# Reading an antibody interface with an Actinomycetes carbohydrate-binding protein

Target, a carbohydrate-binding domain-containing protein from Actinomycetes (possibly a single domain of it): MTFAASELIVPSGWVGVPTRQLINARSGSALWMSTAVQLVRADDRLVARFVCAARSIRATMTHYKDKVWQEGAVQVYLRPPGDPRLYEFQLSPLGTTRDLLVHDPGTPAQVFDDSWSCEGLATAAWIHRDEDGKVEGWEAAFMIPLAAMVGADVASAAGWRVGVFRLEYDPVEFGALAADPTAGAHADVFLVDLDSWVARATSSV

Starting antibody Fv: VH: EVQLVESGGGLIQPGGSLRLSCAASGLTVDDNLMSWVRQAPGKGLEWVSVIYPNGRTKYADSVKGRFTISRDNSKNTLYLQMNSLRAEDTAVYYCARFDPLSVSWGQGTLVTVSS VL: DIQMTQSPSSLSASVGDRVTITCQASQDIHNYLNWYQQKPGKAPKLLIYDASNLETGVPSRFSGSGSGTDFTFTISSLQPEDIATYYCQQENITPTTFGQGTRLEIK

A model of the two together, with the target as the first chain:
Amino acid sequence: MTFAASELIVPSGWVGVPTRQLINARSGSALWMSTAVQLVRADDRLVARFVCAARSIRATMTHYKDKVWQEGAVQVYLRPPGDPRLYEFQLSPLGTTRDLLVHDPGTPAQVFDDSWSCEGLATAAWIHRDEDGKVEGWEAAFMIPLAAMVGADVASAAGWRVGVFRLEYDPVEFGALAADPTAGAHADVFLVDLDSWVARATSSV
Amino acid sequence: EVQLVESGGGLIQPGGSLRLSCAASGLTVDDNLMSWVRQAPGKGLEWVSVIYPNGRTKYADSVKGRFTISRDNSKNTLYLQMNSLRAEDTAVYYCARFDPLSVSWGQGTLVTVSS
Amino acid sequence: DIQMTQSPSSLSASVGDRVTITCQASQDIHNYLNWYQQKPGKAPKLLIYDASNLETGVPSRFSGSGSGTDFTFTISSLQPEDIATYYCQQENITPTTFGQGTRLEIK
């Protein structure tokens, strides 16, 4: 399956792909602003779609590598097999993108490295408004070439771990696939095996 | 371990100014939703101000125009500049983090505004 | 701003008693309600987050319930060390706001 950037938000391409709902990363309860995630592994690429409820759009940042998480964003974290580092991808409702490498994630020695860029990354975002222009939500999509992080043989290998998140400030909440009130955002508890997600999707077709 | 340590409190006359500091360790002030909360002697907790990770600020009506929240990322420190102080500003001032994943409080610093 | 109304403002009870404190929000806050214990001269201590979740290291005699606008905090069997003032706090909409507090004393 191949996605052009313009095709990332086309609903027909996501029919039959299993959906996961994010939960409050501290308490495990339902988010007020619901966030649904779909994920597909197509050869050496990861394609992710987020469907976000929202009652306001607080985004103002428009430049590549802006710290969009400071205003609200969806995020994908990736850990290649055998790599101690974490690759982080952020995307705002305005389509503003930040990709970075995180060294020593979840430890006091953690360092954020914006000098790395994901070659071939494609992103799209779309705000949903009613007929009076009132915000109802937004969608976001990533296409992430896994080979941009590693060599081609590792890009197709098993053992990748993935995390998906939403940071919202109206209300203030942080969504993830798991809850752990003692863990920071870059902790391993919020990652899952990528192949477990993809295997579940193929078995449901 | 997160630690928040306030300083700069003291005795000041009405109309005076003070700057409170909150030195942080175990968290980065510009990555967190940082607040000042105060408590007058024998009274309850009252939110004073917040600074968001993106630098936007909000203030309680009782301090708006007189108090300014700020931060210095190079020193990992949160500040509260308090101008035109009044007797009703007498309180213990707490630095706090109310972020989506955790809550942290400092031990507080006492500000007394008295003639 | 969301206003938090706490009841009662003070309470006297015996060791072993069940203690109940209520908190009402002026509008729906989902479950974004915390409960704190504060002893004299100390910073507030988080006991319960998101209405019903016990903070790590907090004794199981403390519990919370509710959603929307009406919330309840319970101590199932009061202990001498539970003498404190208790506050509710909403975090649904910034600015965060607090109840006026409930002073708990032992008879």

The site consists mostly of target loops, including N24 to W32 and Y169 to V172, along with a helical patch at W69 to E71 and a strand carrying E173 and F174. The antibody's heavy chain (HC) faces W69, Q70, Y169 and F174, while its light chain (LC) faces R26, S27, W32 and P171.

Antibody residues are marked HC or LC and numbered sequentially along each chain; unmarked residues belong to the target. All structures and binding outcomes here are computed, not measured. Each mutant is made from, and compared with, the working design, meaning the best one so far.

## 1. HC T28K

What happens when lysine replaces this threonine in CDR-H1?

Result: The substitution is predicted to be advantageous, and the mutant becomes the working design. Neither side chain makes a lasting contact with the target, so direct interactions do not explain the gain.

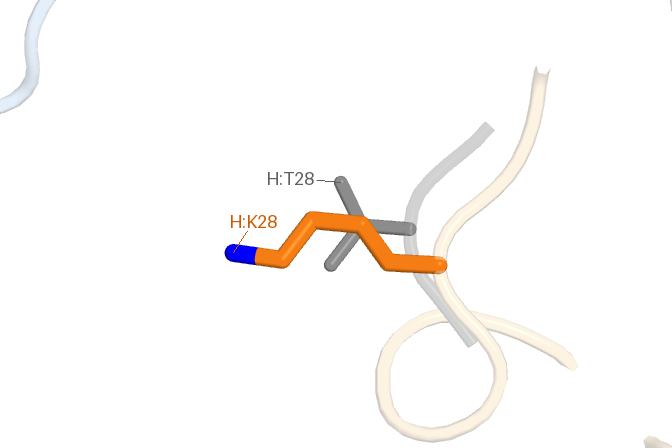
HC T28K, with the old side chain in gray and the new one in orange; target residues, blue in these close-ups, are too distant to appear here. Each close-up shows one of several predicted models, with close polar atoms joined by dashes; some don't hold up in repeat predictions, and the text doesn't count them.

## 2. LC I93L

How does leucine compare with its isomer isoleucine in CDR-L3?

Result: It comes out far behind in the prediction. Isoleucine rests against W32, whereas leucine only grazes R55 and D170. LC D28 and LC N92 pick up contact with W32, but LC N92 loses its hydrogen bonding to the V172 backbone and HC L101 leaves R26. The isomers are similarly hydrophobic, so branching probably matters, both for fitting the tryptophan and for positioning the neighboring residue.

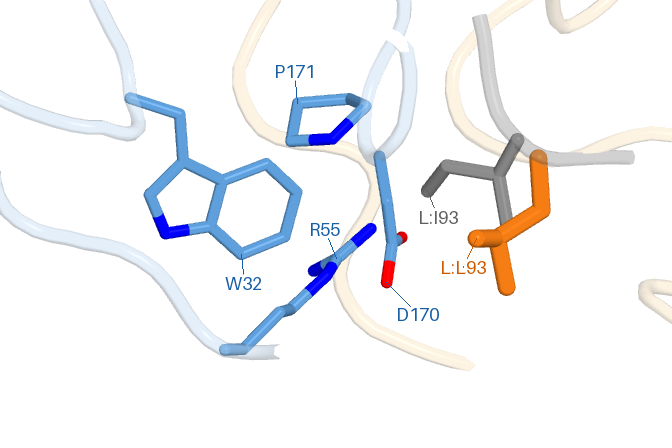
LC I93L with target W32, R55, D170 and P171.

## 3. LC I29T

What does a smaller, polar side chain do at this CDR-L1 position?

Result: The change is predicted to be severely damaging. Isoleucine just brushes W32, and threonine has no persistent target contact. The hydrogen bonds from LC H30 to the A30 backbone and from LC N31 to S29 disappear, as does the contact of HC L101 with R26. New backbone hydrogen bonds, from HC D30 to Q70 and LC N92 to R55, do not compensate. The isoleucine likely supports the loop so that its neighbors can reach the target.

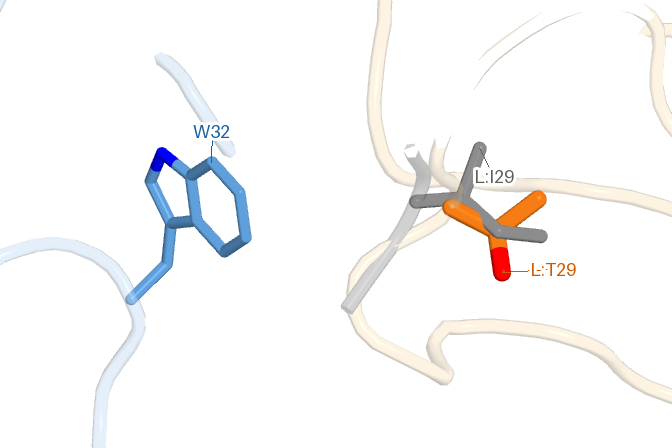
LC I29T beside target W32.

## 4. LC D50E

What follows from lengthening this CDR-L2 acid by a methylene group?

Result: The mutant is greatly inferior by the score. Aspartate lies against S27 and hydrogen-bonds to it. Glutamate keeps that bond and also reaches N24, but loses the close packing. Although LC D28 gains contact with W32, the salt bridge from LC E91 to R26 breaks, along with the hydrogen bonding between LC N92 and V172. The extra length may shift the light chain, at a cost that outweighs the local gain.

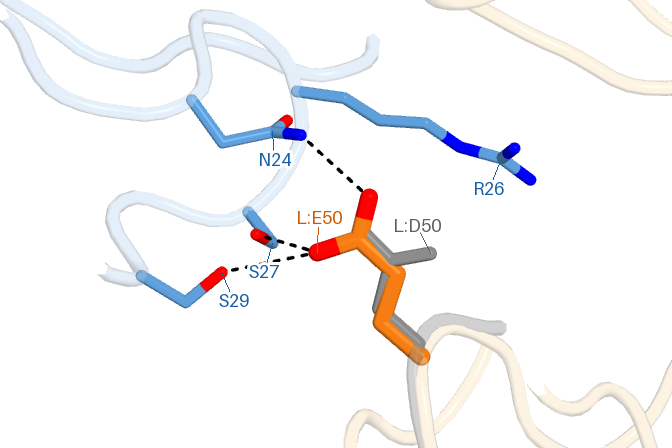
LC D50E with target N24, R26, S27 and S29.

## 5. HC D31K

What is the effect of reversing this charge in CDR-H1?

Result: The prediction finds it strongly deleterious. Aspartate sits against W69, but the lysine mutant yields no reliable binding arrangement, so its contacts cannot be read. Lysine can pair well with tryptophan in general; here its length or positive charge may not suit the surroundings.

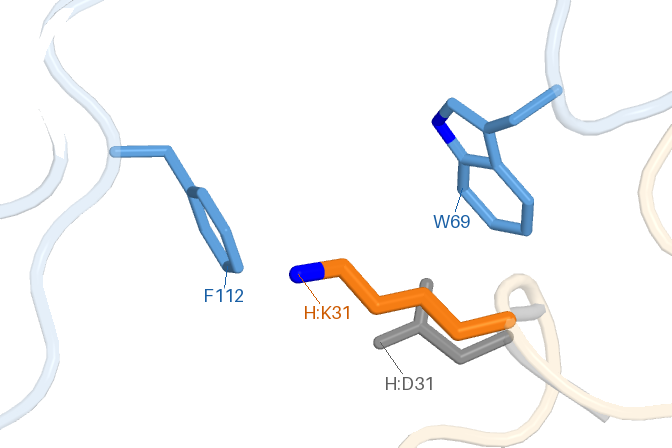
HC D31K with target W69 and F112.

## 6. HC D30Q

How does a longer, neutral amide fare in place of this CDR-H1 aspartate?

Result: It comes out behind in the prediction. Aspartate lightly touches W69 and Q70, and glutamine skims only Q70. Across the interface, LC N92 gains contact with P171 but gives up a hydrogen bond to the V172 backbone. With such faint local contacts, the effect may be indirect.

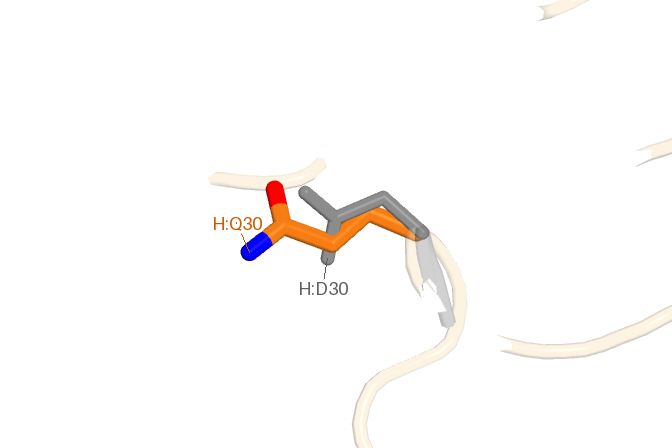
HC D30Q, with no target residue near enough to be drawn.

## 7. LC H30R

What happens when arginine takes the place of this CDR-L1 histidine?

Result: Arginine is predicted to be highly damaging. Histidine both hydrogen-bonds to the A30 backbone and lies against W32, while the mutant cannot be placed on the target with confidence. A compact polar ring can serve these roles together, which a long, flexible cation may be unable to do.

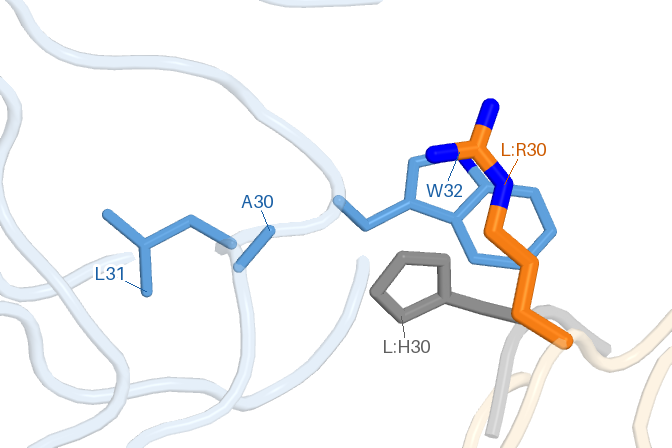
LC H30R with target A30, L31 and W32.

## 8. HC D31N

What if this CDR-H1 aspartate becomes an amide of similar size?

Result: By the score, the mutant is inferior, though less so than HC D31K. Asparagine still rests against W69, but LC N92 loses its hydrogen bonding to the V172 backbone. Taken together, these mutants suggest that the negative charge is useful, although no salt bridge to the target explains why.

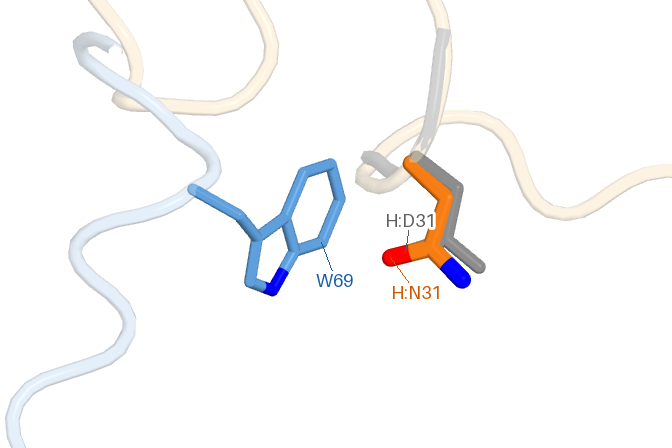
HC D31N beside target W69.

## 9. HC L33F

How does an aromatic ring compare with this leucine in CDR-H1?

Result: The ring is predicted to be very deleterious. Leucine nestles against Y169 and V172, and with phenylalanine the modelled complex becomes uncertain. A hydrophobic side chain suits these partners, but the larger, rigid one probably crowds them.

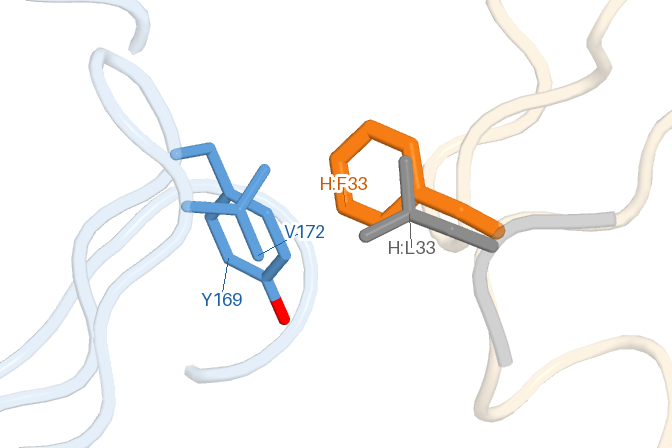
HC L33F with target Y169 and V172.

## 10. LC Y32R

What does exchanging this CDR-L1 tyrosine for arginine do?

Result: The mutant falls far behind in the prediction. Tyrosine fits against W32, P171 and E173 and hydrogen-bonds to E173. Arginine could in principle form a salt bridge with that glutamate, yet no dependable docking emerges. The broad ring, which links separate target segments, is likely hard to replace.

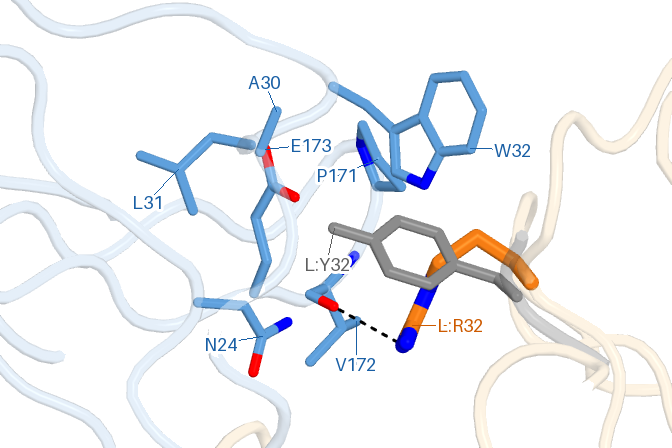
LC Y32R with target N24, A30, L31, W32, P171, V172 and E173.

## 11. HC N54R

How does arginine fare at this CDR-H2 position?

Result: It is predicted to be heavily damaging. Asparagine lies alongside Q70 and E71, while the mutant has no trustworthy placement. The nearby acid might seem a natural partner, but arginine may be too bulky here, and it adds positive charge to a loop that already holds HC R56 close to target R58.

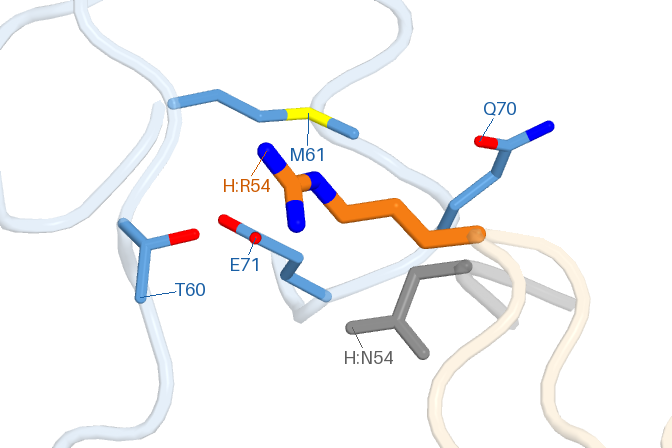
HC N54R with target T60, M61, Q70 and E71.

## 12. LC P95N

What follows when asparagine replaces this proline in CDR-L3?

Result: The substitution is predicted to be beneficial and joins HC T28K in the working design. Neither residue engages the target consistently, so the contacts leave the gain unexplained. Removing proline's backbone constraint might help the loop settle.

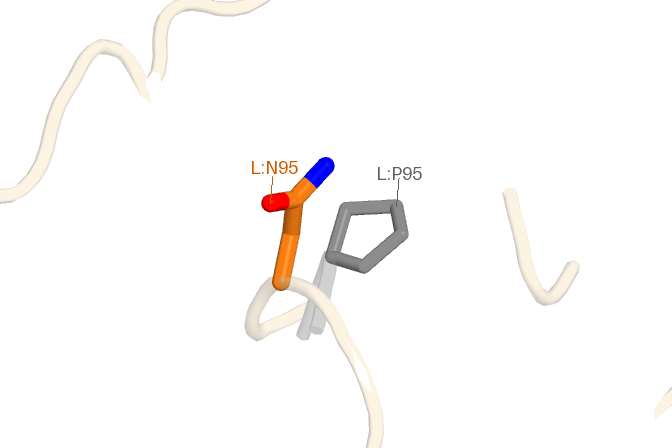
LC P95N, with no target residue within drawing range.

## 13. LC H30F

How does a nonpolar ring compare with this CDR-L1 histidine?

Result: Phenylalanine is markedly inferior by the score, and the way the mutant would bind is unresolved. It could plausibly lie against W32 as histidine does, but its side chain cannot hydrogen-bond to the A30 backbone. Read alongside LC H30R, this suggests that the position needs a compact ring and a polar group together.

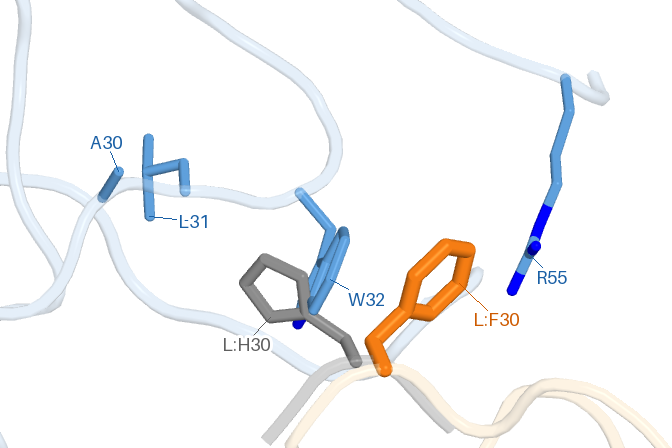
LC H30F with target A30, L31, W32 and R55.

## 14. HC Y52R

What is the effect of arginine in place of this CDR-H2 tyrosine?

Result: The change is predicted to be deleterious. Arginine preserves tyrosine's contact with Y169 but brings a positive charge near R58. In addition, LC Y32 and LC I93 part from W32, and LC N92 no longer rests against V172. Repulsion may be nudging the whole antibody out of position.

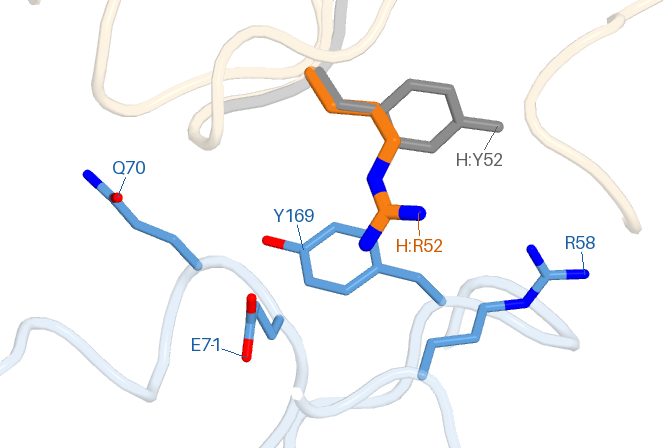
HC Y52R with target R58, Q70, E71 and Y169.

## 15. HC V103R

What happens when this CDR-H3 valine becomes arginine?

Result: The mutant comes out behind in the prediction. Valine makes only glancing contact with R26, whereas arginine sets its own positive charge close to that residue. Repulsion is the likely cause.

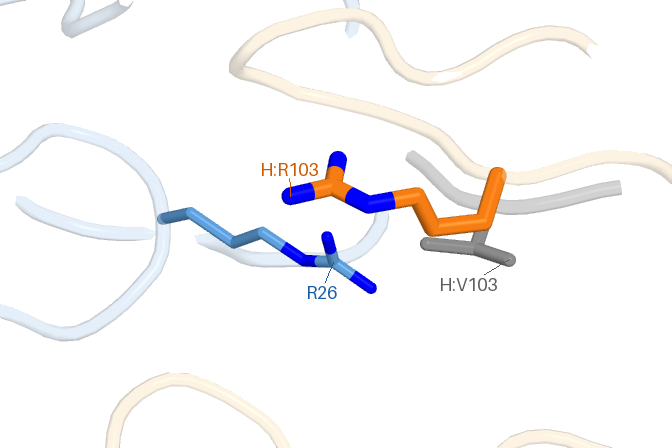
HC V103R beside target R26.

## The final design

The best design overall carries HC T28K and LC P95N and is far superior to the start by the score, with a confidently predicted interface.

Final sequence: VH: EVQLVESGGGLIQPGGSLRLSCAASGLKVDDNLMSWVRQAPGKGLEWVSVIYPNGRTKYADSVKGRFTISRDNSKNTLYLQMNSLRAEDTAVYYCARFDPLSVSWGQGTLVTVSS VL: DIQMTQSPSSLSASVGDRVTITCQASQDIHNYLNWYQQKPGKAPKLLIYDASNLETGVPSRFSGSGSGTDFTFTISSLQPEDIATYYCQQENITNTTFGQGTRLEIK

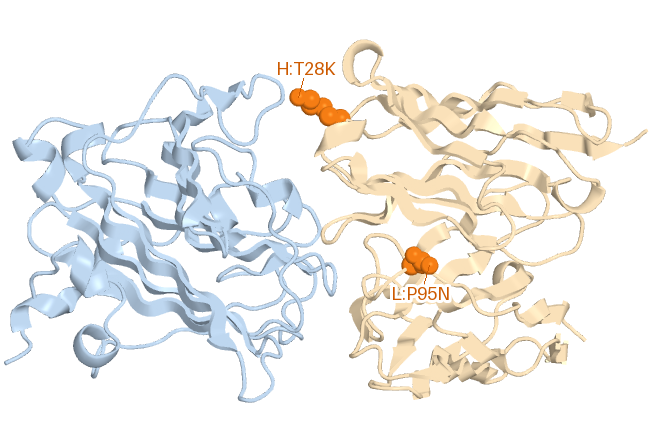
The whole final complex, with the target in pale blue, the antibody in pale orange and the side chains that differ from the start as orange spheres.

## What this target wants

On the light chain, the predictions favor a close fit around W32: a small polar ring at LC H30, a hydroxyl-bearing aromatic at LC Y32 and a beta-branched hydrophobe at LC I93, with LC I29 apparently supporting its loop. They prefer the short acid LC D50 against S27. Hydrogen bonding from LC N92 to the V172 backbone looks worth preserving, since several lower-ranked mutants lose it.

On the heavy chain, they favor an acid at HC D31 beside W69, a moderately sized aliphatic at HC L33 against V172, a neutral aromatic at HC Y52 against Y169 and a small amide at HC N54 by Q70. HC P53, HC P100 and HC L101 supply further nonpolar contact, and LC E55 forms a salt bridge with R26 in the final model, though none of these is varied here.

The predictions disfavor added positive charge near R26 or R58, extra bulk at close contacts, and even conservative swaps such as LC I93L and LC D50E. They favor keeping the contacting side chains intact and seeking gains at nearby loop positions that do not touch the target, as with HC K28 and LC N95.